# Fitting a nanobody to the helices of an mCpol domain

A tryptophan stands out on the largely helical face where a nanobody is modelled against our target, an mCpol domain-containing protein. Nobody has measured binding here: every structure and outcome is a computer prediction.

Target sequence: MMYAHFDGDDIGPKLELMLLDDDDDSARSYSHSISQALAWVREYMTNKGATVVVAGGDDLVARWPSNFVTIDDIEYMRSGFFETCGRTLSVGVGSRASEAASNLRRAKLQGKNQIVSAVVSFNQG

Starting nanobody: EVQLLESGGGLVQAGDSLRLSCAASGRTSSNFAMGWFRQAPGKEREFVAAINLISGKTYYADSVKGRFTISRDNAKNTVYLQMNSLKPEDTAIYYCAALRVTGVGGGVSSWRVDYWGQGTQVTVSS

The two are predicted to dock like this:
């Protein structure tokens, strides 16, 4: 069983700045585009046979049996997220939800806009 | 396992309008975008227009901007290309394509075609 935690990068700070600038039309459009992008990611994951565990406003946790979702699938979802809403998506992948969350934290600390996976980083001594 | 079926091609005179349709069938839920390419005799296949099926954002080649409009009907899994003010240089086989976005921030020119339609001929006479 594999898990992924997807999280939009800097979603909140960008929205906050638009509202501080009294640009509520842009804030509305931006918020909608984030929702559209995440909805597409959820649908894509479900169609690959994954189970959505958590669906948040700017994040998503999903699980799947091995080999149902590949790294190429995750890169595709990251590209589509960016093209739809203009923000990047960081992803942590692991064999448990806690490992996916820890790998997502590492992705965020390493500069965002990336996938961190147990498959990529395991065996480092 | 996505099939794309174009229709609406034909022979028209310069200045006329024509509307192409592309119906998608099969496993379409993974499709991010659809679009149109064209190939004139002796030339390479070139991008014409695309639409992001999620947001509805549209993209056009400079040569058709302002004359062609791409649109979608997601309930029918169909995209349309309305071609106005047709010119002889628009003569080509028009191919529908299912497009896979690639690269973060790469733009439409970096996208790959997952599936092609069979093509429909558009001929614009002087």
């Amino acid at each position: 069983m594999m898990y992924a935690h997807f999280d939009g990068d800097d979603i909140g700070p960008k929205l906050e700045l638009m509202l501080l600038d009294d640009d509520d039309d842009s804030a509305r459009s931006y918020s909608h585009s984030i929702s559209q992008a995440l909805a597409w990611v959820r649908e894509y994951m479900t169609n690959k046979g994954a189970t959505v565990v958590v669906a948040g406003g700017d994040d998503l946790v999903a699980r799947w049996p091995s080999n149902f979702v590949t790294i190429d699938d995750i890169e595709y979802m990251r590209s589509g997220f960016f093209e739809t809403c203009g923000r990047t998506l960081s992803v942590g992948v692991g064999s448990r939800a806690s490992e996916a969350a820890s790998n997502l934290r590492r992705a965020k600390l390493q500069g965002k806009n990336q996938i961190v996976s147990a498959v990529v980083s395991f065996n480092q001594g | 396992e996505v099939q794309l079926l174009e229709s609406g091609g034909g022979l028209v005179q310069a200045g006329d309008s024509l509307r192409l349709s592309c119906a998608a069938s099969g496993r379409t839920s993974s499709n991010f975008a659809m679009g149109w390419f064209r190939q004139a005799p002796g030339k390479e296949r070139e991008f014409v227009a695309a639409i992001n099926l999620i947001s509805g954002k549209t993209y056009y080649a400079d040569s058709v901007k302002g004359r062609f409009t791409i649109s979608r009907d997601n309930a029918k899994n169909t995209v349309y290309l309305q071609m106005n003010s047709l010119k002889p240089e628009d003569t080509a086989i028009y191919y529908c394509a299912a497009l896979r976005v690639t690269g973060v921030g790469g733009g439409v020119s970096s996208w790959r075609v997952d599936y092609w339609g069979q093509g429909t001929q558009v001929t614009v006479s002087s």

Numbering is sequential along each chain, with no antibody scheme. Mutations are always in the nanobody, whose binding loops are CDR1, CDR2 and CDR3. Each design is built on and compared with the working design, the best so far.

## The surface around target W40 and Y76

Q: Binder F32 lies against target W40, Y76, G80 and E83, N52 hydrogen-bonds to target T84, and W111 rests on target E83. Is there any binding benefit from F32->V + N52->T + W111->F?

A: None; the set is a large predicted liability. The nanobody shifts pose: V32 meets target Y76, S79 and E83, T52 hydrogen-bonds to E83, and F111 has no lasting contact. Losing the aromatic contact with W40 may contribute.

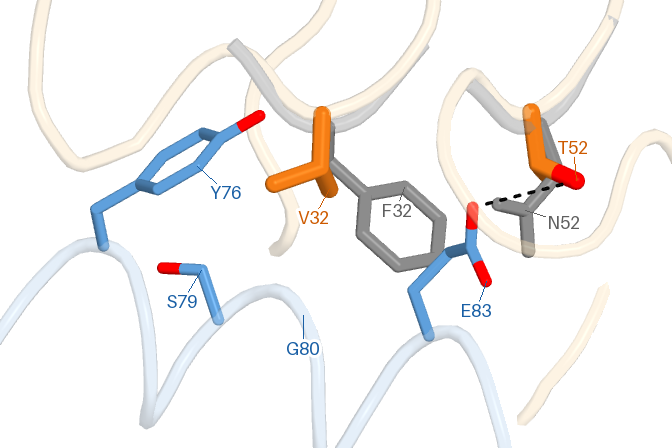
F32->V + N52->T near target Y76, S79, G80 and E83, with the old binder laid onto the new pose, old side chains gray, new ones orange and target residues blue. Throughout, dashed lines are the polar contacts of just the one model drawn; some don't hold up in repeat predictions, and the text doesn't count them.

Q: Binder I54 nestles against target Q36, W40 and T84, S55 grazes target Q36 and T84, and R100 leans on target Y76. Does the I54->V + S55->G + R100->L variant bind more tightly than the working design?

A: No, it is predicted to bind far less tightly. No reliable placement emerges. Trimming side chains plausibly costs packing, but no one mutation can be blamed.

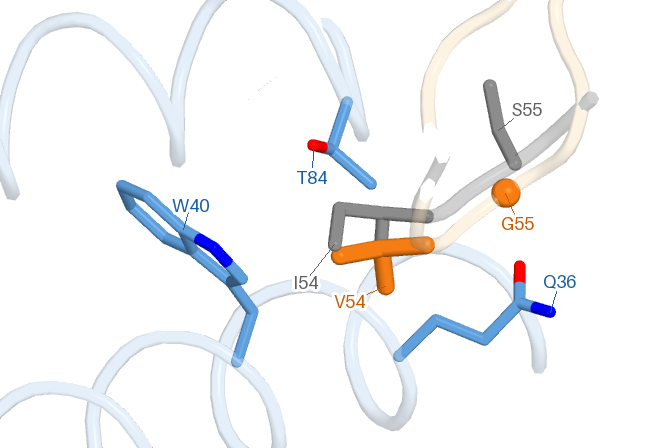
I54->V + S55->G beside target Q36, W40 and T84.

Q: Binder S30 sits against target Y44, and S55 skims target Q36 and T84. If the working design acquires S30->L + S55->G, which way does binding move?

A: Steeply downward, the prediction says, and the pose is uncertain. Glycine might loosen CDR2, though it is not tested alone.

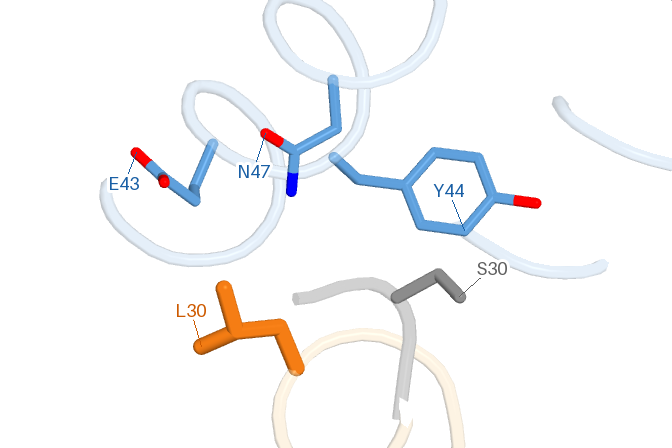
S30->L beside target E43, Y44 and N47.

Q: Binder F32 contacts target W40, Y76, G80 and E83, while L99 just reaches target Y76. Would F32->Y + L99->E help or hurt the interaction?

A: Hurt, and badly, as modelled. With no trustworthy pose, we can only suspect that an added hydroxyl or charge suits this aromatic patch poorly.

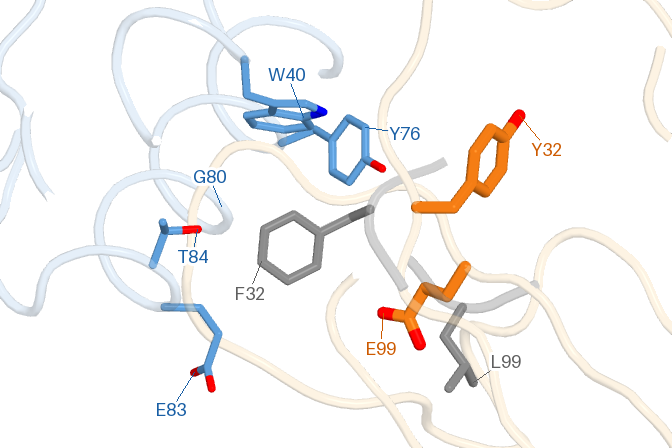
F32->Y + L99->E laid onto the earlier design's pose, with target W40, Y76, G80, E83 and T84.

Q: Binder R100 lies along target Y76, and T102 brushes target S79. Does R100->G + T102->H bring any binding benefit?

A: None; it is a major predicted liability, leaving the placement unresolved. Arginine's long chain can cover an aromatic ring as glycine cannot, which may explain part of the loss.

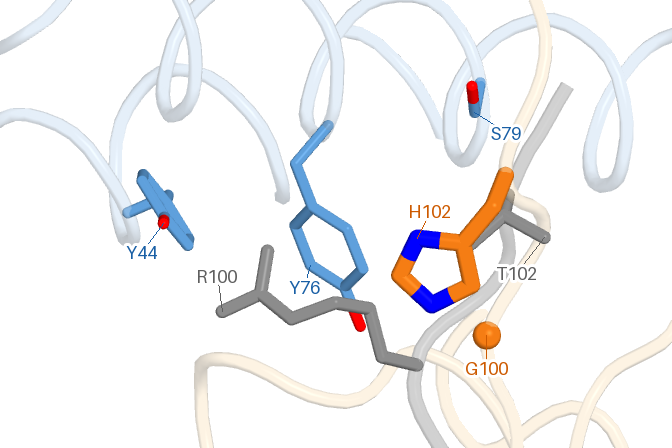
R100->G + T102->H near target Y44, Y76 and S79.

## The polar contacts and the CDR1 edge

Q: Binder S29 hydrogen-bonds to target N47. Does the S29->G variant bind more tightly than the working design?

A: No, it is expected to bind about as tightly. G29 only grazes target E43 and N47, so the hydrogen bond seems dispensable, perhaps because water can replace it. The starting nanobody remains the working design.

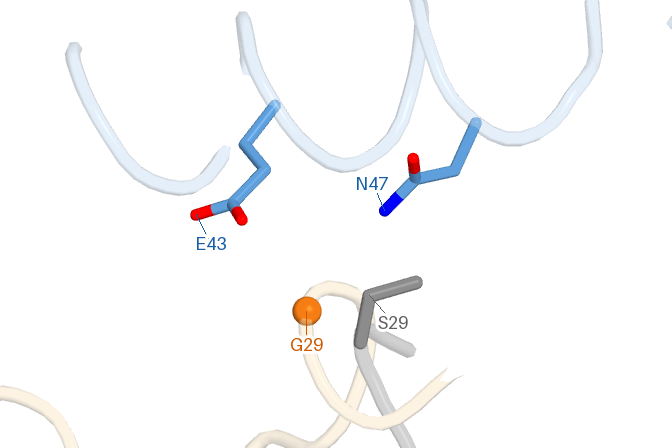
S29->G beside target E43 and N47.

Q: Binder N52 hydrogen-bonds to target T84, as the G103 backbone does to target S79. Where does binding go with N52->G + G103->S?

A: Far downward in the prediction, with no dependable pose. Removing the side chain that bonds to T84 is one possible cause.

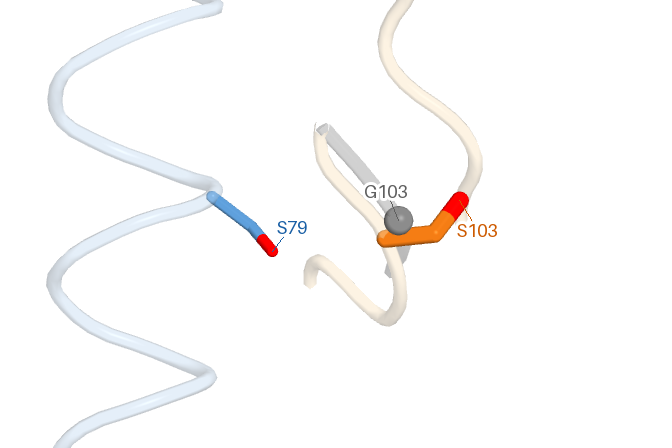
G103->S laid onto the earlier design's pose, beside target S79.

Q: Binder S30 rests on target Y44. Would S30->I help or hurt?

A: Help, as computed, and I30 joins the working design. It makes only a glancing contact with target Y76, so the contacts do not explain the gain.

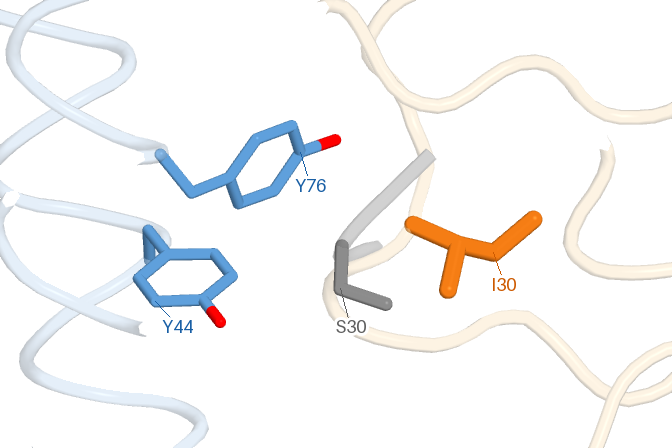
S30->I with target Y44 and Y76.

## From target F82 across to W40

Q: Binder V101 touches target Y76, S79 and E83, while V104 rests on target F82 and G105 skims it. Is there any binding benefit from V101->K + V104->I + G105->F?

A: None; together they are a severe predicted liability. Yet K101 forms a salt bridge with target E83, I104 spreads over target R78, S79 and F82, and F105 meets target F82 and T88. Binder Y59 stops packing against E83, but the contacts hardly explain so large a drop.

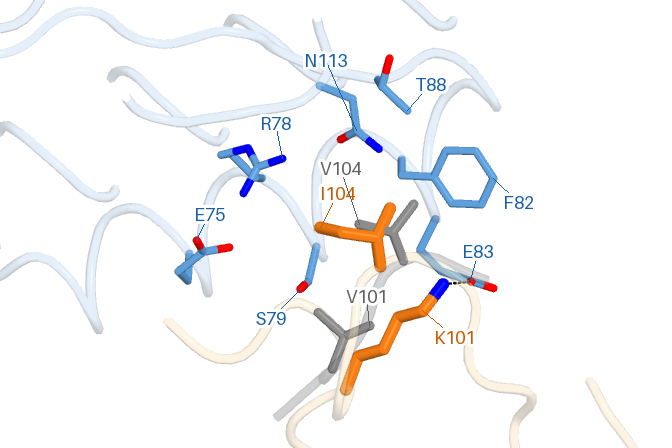
V101->K + V104->I among target residues including R78, S79, F82 and E83.

Q: Binder I54 fits against target Q36, W40 and T84, its backbone hydrogen-bonded to Q36. Does the I54->W variant bind more tightly?

A: No, less tightly, by prediction. W54 keeps the backbone bond but lies over target A39, W40 and E43. The larger ring may not repay the packing lost at Q36 and T84 in this setting.

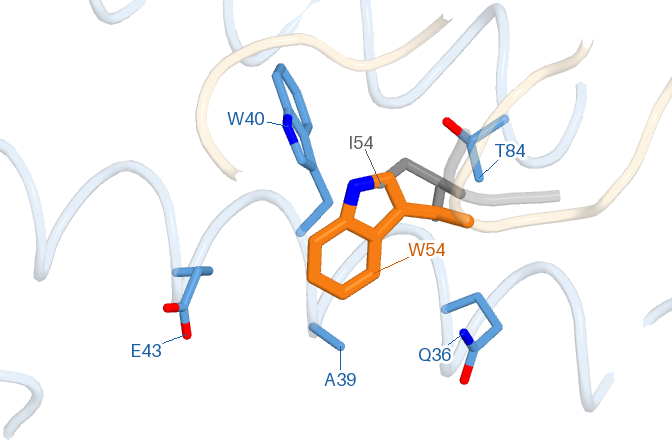
I54->W beside target Q36, A39, W40, E43 and T84.

Q: The backbone of binder G103 hydrogen-bonds to target S79. If the working design takes on G103->R, which way does binding move?

A: Sharply downward, as modelled. R103 touches S79 and hydrogen-bonds to target N113, but approaches the like charge of target R78. Binder S109 gains a hydrogen bond to target E83, while binder K57 loses its salt bridge there and Y59 its packing. Binder V104 also leaves target F82. Charge repulsion may be displacing the loop.

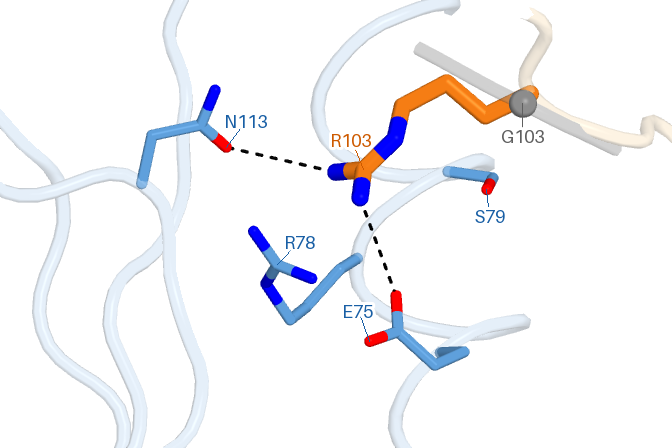
G103->R near target E75, R78, S79 and N113.

Q: Binder F32 touches target W40, Y76, G80 and E83, and V101 touches target Y76, S79 and E83. Would F32->L + V101->P help or hurt?

A: Help, the prediction says, and both are kept alongside I30. L32 retains W40, Y76 and G80 and adds a backbone hydrogen bond to Y76. P101 rests on S79 and E83, though binder Y59 loses its packing on E83. Leucine may fit more neatly, or proline may steady CDR3; their effects cannot be separated.

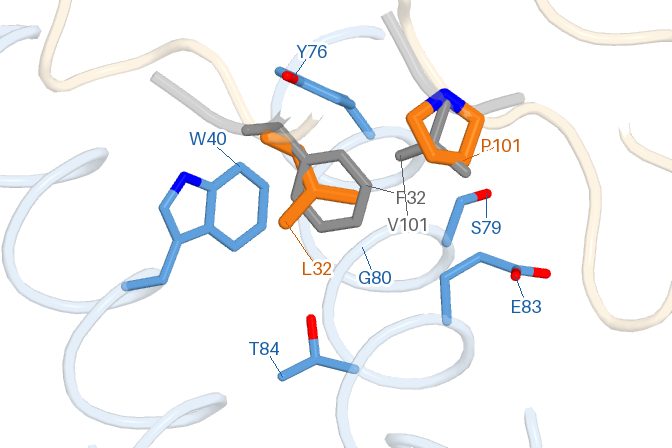
F32->L + V101->P with target W40, Y76, S79, G80, E83 and T84.

## The rim of the site

Q: Binder S29 now touches target E43 and hydrogen-bonds to target N47, V104 sits on target F82, and W111 on target E83. Is any binding benefit expected from S29->I + V104->R + W111->Y?

A: None; they are a large computed liability, and no convincing pose appears. A positive charge near target R78 could be responsible, but so could either other mutation.

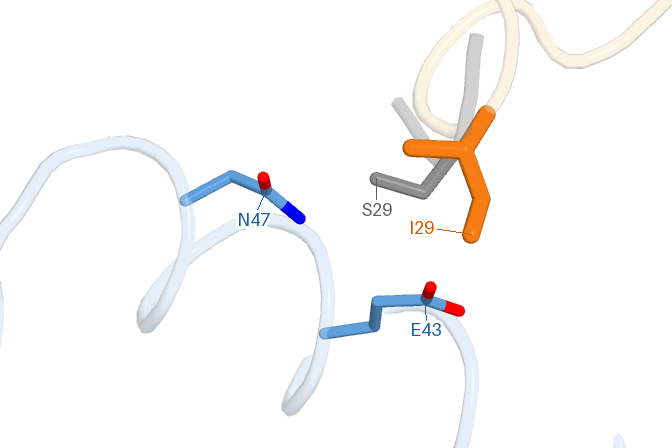
S29->I beside target E43 and N47.

Q: Binder I54 contacts target Q36, W40 and T84, the G103 backbone bonds to target S79, and D114 has no consistent partner. Does the I54->W + G103->S + D114->L variant bind more tightly?

A: Yes, it is predicted to bind more tightly, and all three enter the working design. W54 again covers target A39, W40 and E43 and keeps its backbone bond, S103 only brushes S79, and L114 settles on target Y76. Binder P101 gains packing on Y76 and a backbone hydrogen bond to S79, V104 reaches target R78, and binder S29 leaves E43. Since I54->W alone lowers predicted binding in an earlier background, leucine covering Y76 is a tempting explanation, but no design isolates it.

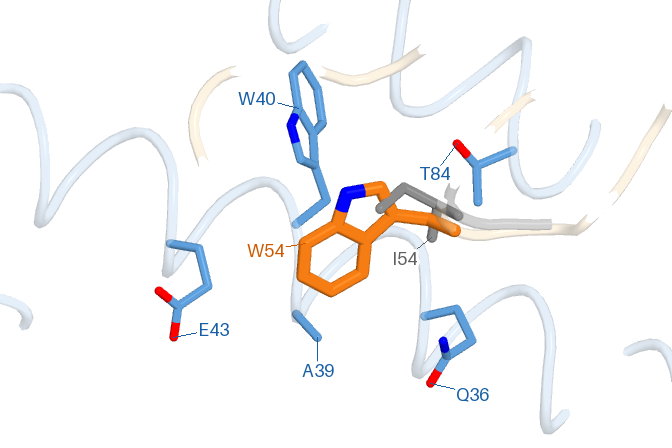
I54->W against target Q36, A39, W40, E43 and T84.

Q: Binder N52 hydrogen-bonds to target T84, which binder S55 now presses against. Which way does binding move with N52->T + S55->T?

A: A long way down, as computed, with the placement in doubt. Threonine branches close to the backbone and may crowd this turn or miss the bond that asparagine makes.

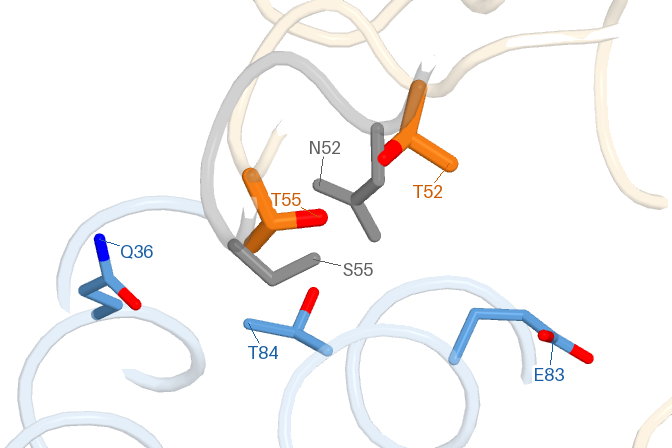
N52->T + S55->T near target Q36, E83 and T84.

Q: Binder R27 hydrogen-bonds to the backbone of target N47, and L114 covers target Y76. Would R27->M + L114->S help or hurt?

A: Hurt, by prediction, so neither is kept. M27 scarcely reaches N47, and S114 holds no stable contact. Binder R100 loses a salt bridge with target D72. At target S79, binder P101 loses its backbone hydrogen bond, while V104 trades packing for one. Each mutation removes a contact, so both may contribute.

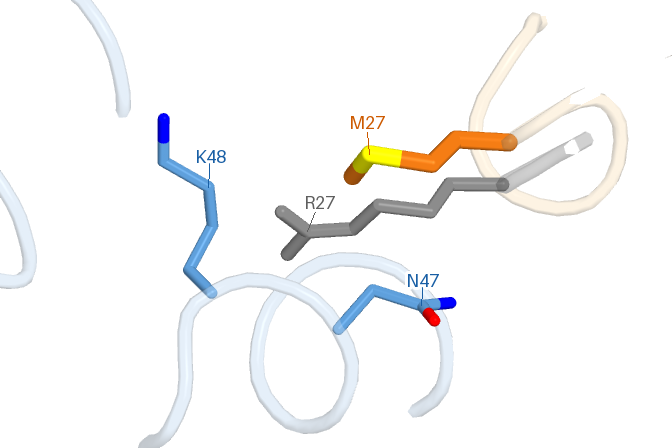
R27->M beside target N47 and K48.

## The whole interface

The best design carries S30->I + F32->L + I54->W + V101->P + G103->S + D114->L. It is predicted to be far better than the start, with a confidently modelled interface.

Final nanobody: EVQLLESGGGLVQAGDSLRLSCAASGRTSINLAMGWFRQAPGKEREFVAAINLWSGKTYYADSVKGRFTISRDNAKNTVYLQMNSLKPEDTAIYYCAALRPTSVGGGVSSWRVLYWGQGTQVTVSS

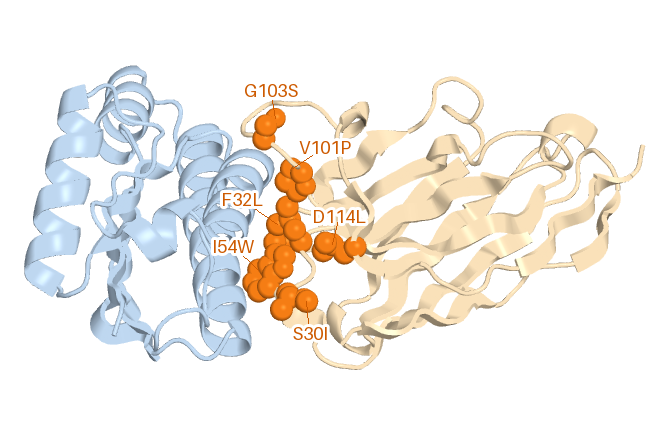
The whole final complex, with the target pale blue, the binder pale orange and side chains that differ from the start as orange spheres.

The predictions favor nonpolar cover for the target's aromatic residues. Binder L32 spans target W40 and Y76, W54 lies on W40, and R100, P101 and L114 gather around Y76. At the edges, binder I30 ends up against target Y44 and N47, and V104 against target F82. Of the retained mutations, only S30->I earns its place alone, and tryptophan at 54 is favored only in company.

Polar contacts frame this patch: binder R27 and S29 with target N47, binder N52 with target T84, binder Y59 with target E83, and binder R100 and R112 with target D72. The S29 bond appears optional. Every design that replaces binder N52, S55, R100 or W111 fares far worse, although always with other mutations present.

The predictions therefore favor keeping those four residues, using a small side chain at binder position 103, and avoiding positive charge near target R78. More tentatively, they disfavor valine or tyrosine at binder position 32 and added bulk at the CDR3 tip, even when that bulk makes new contacts.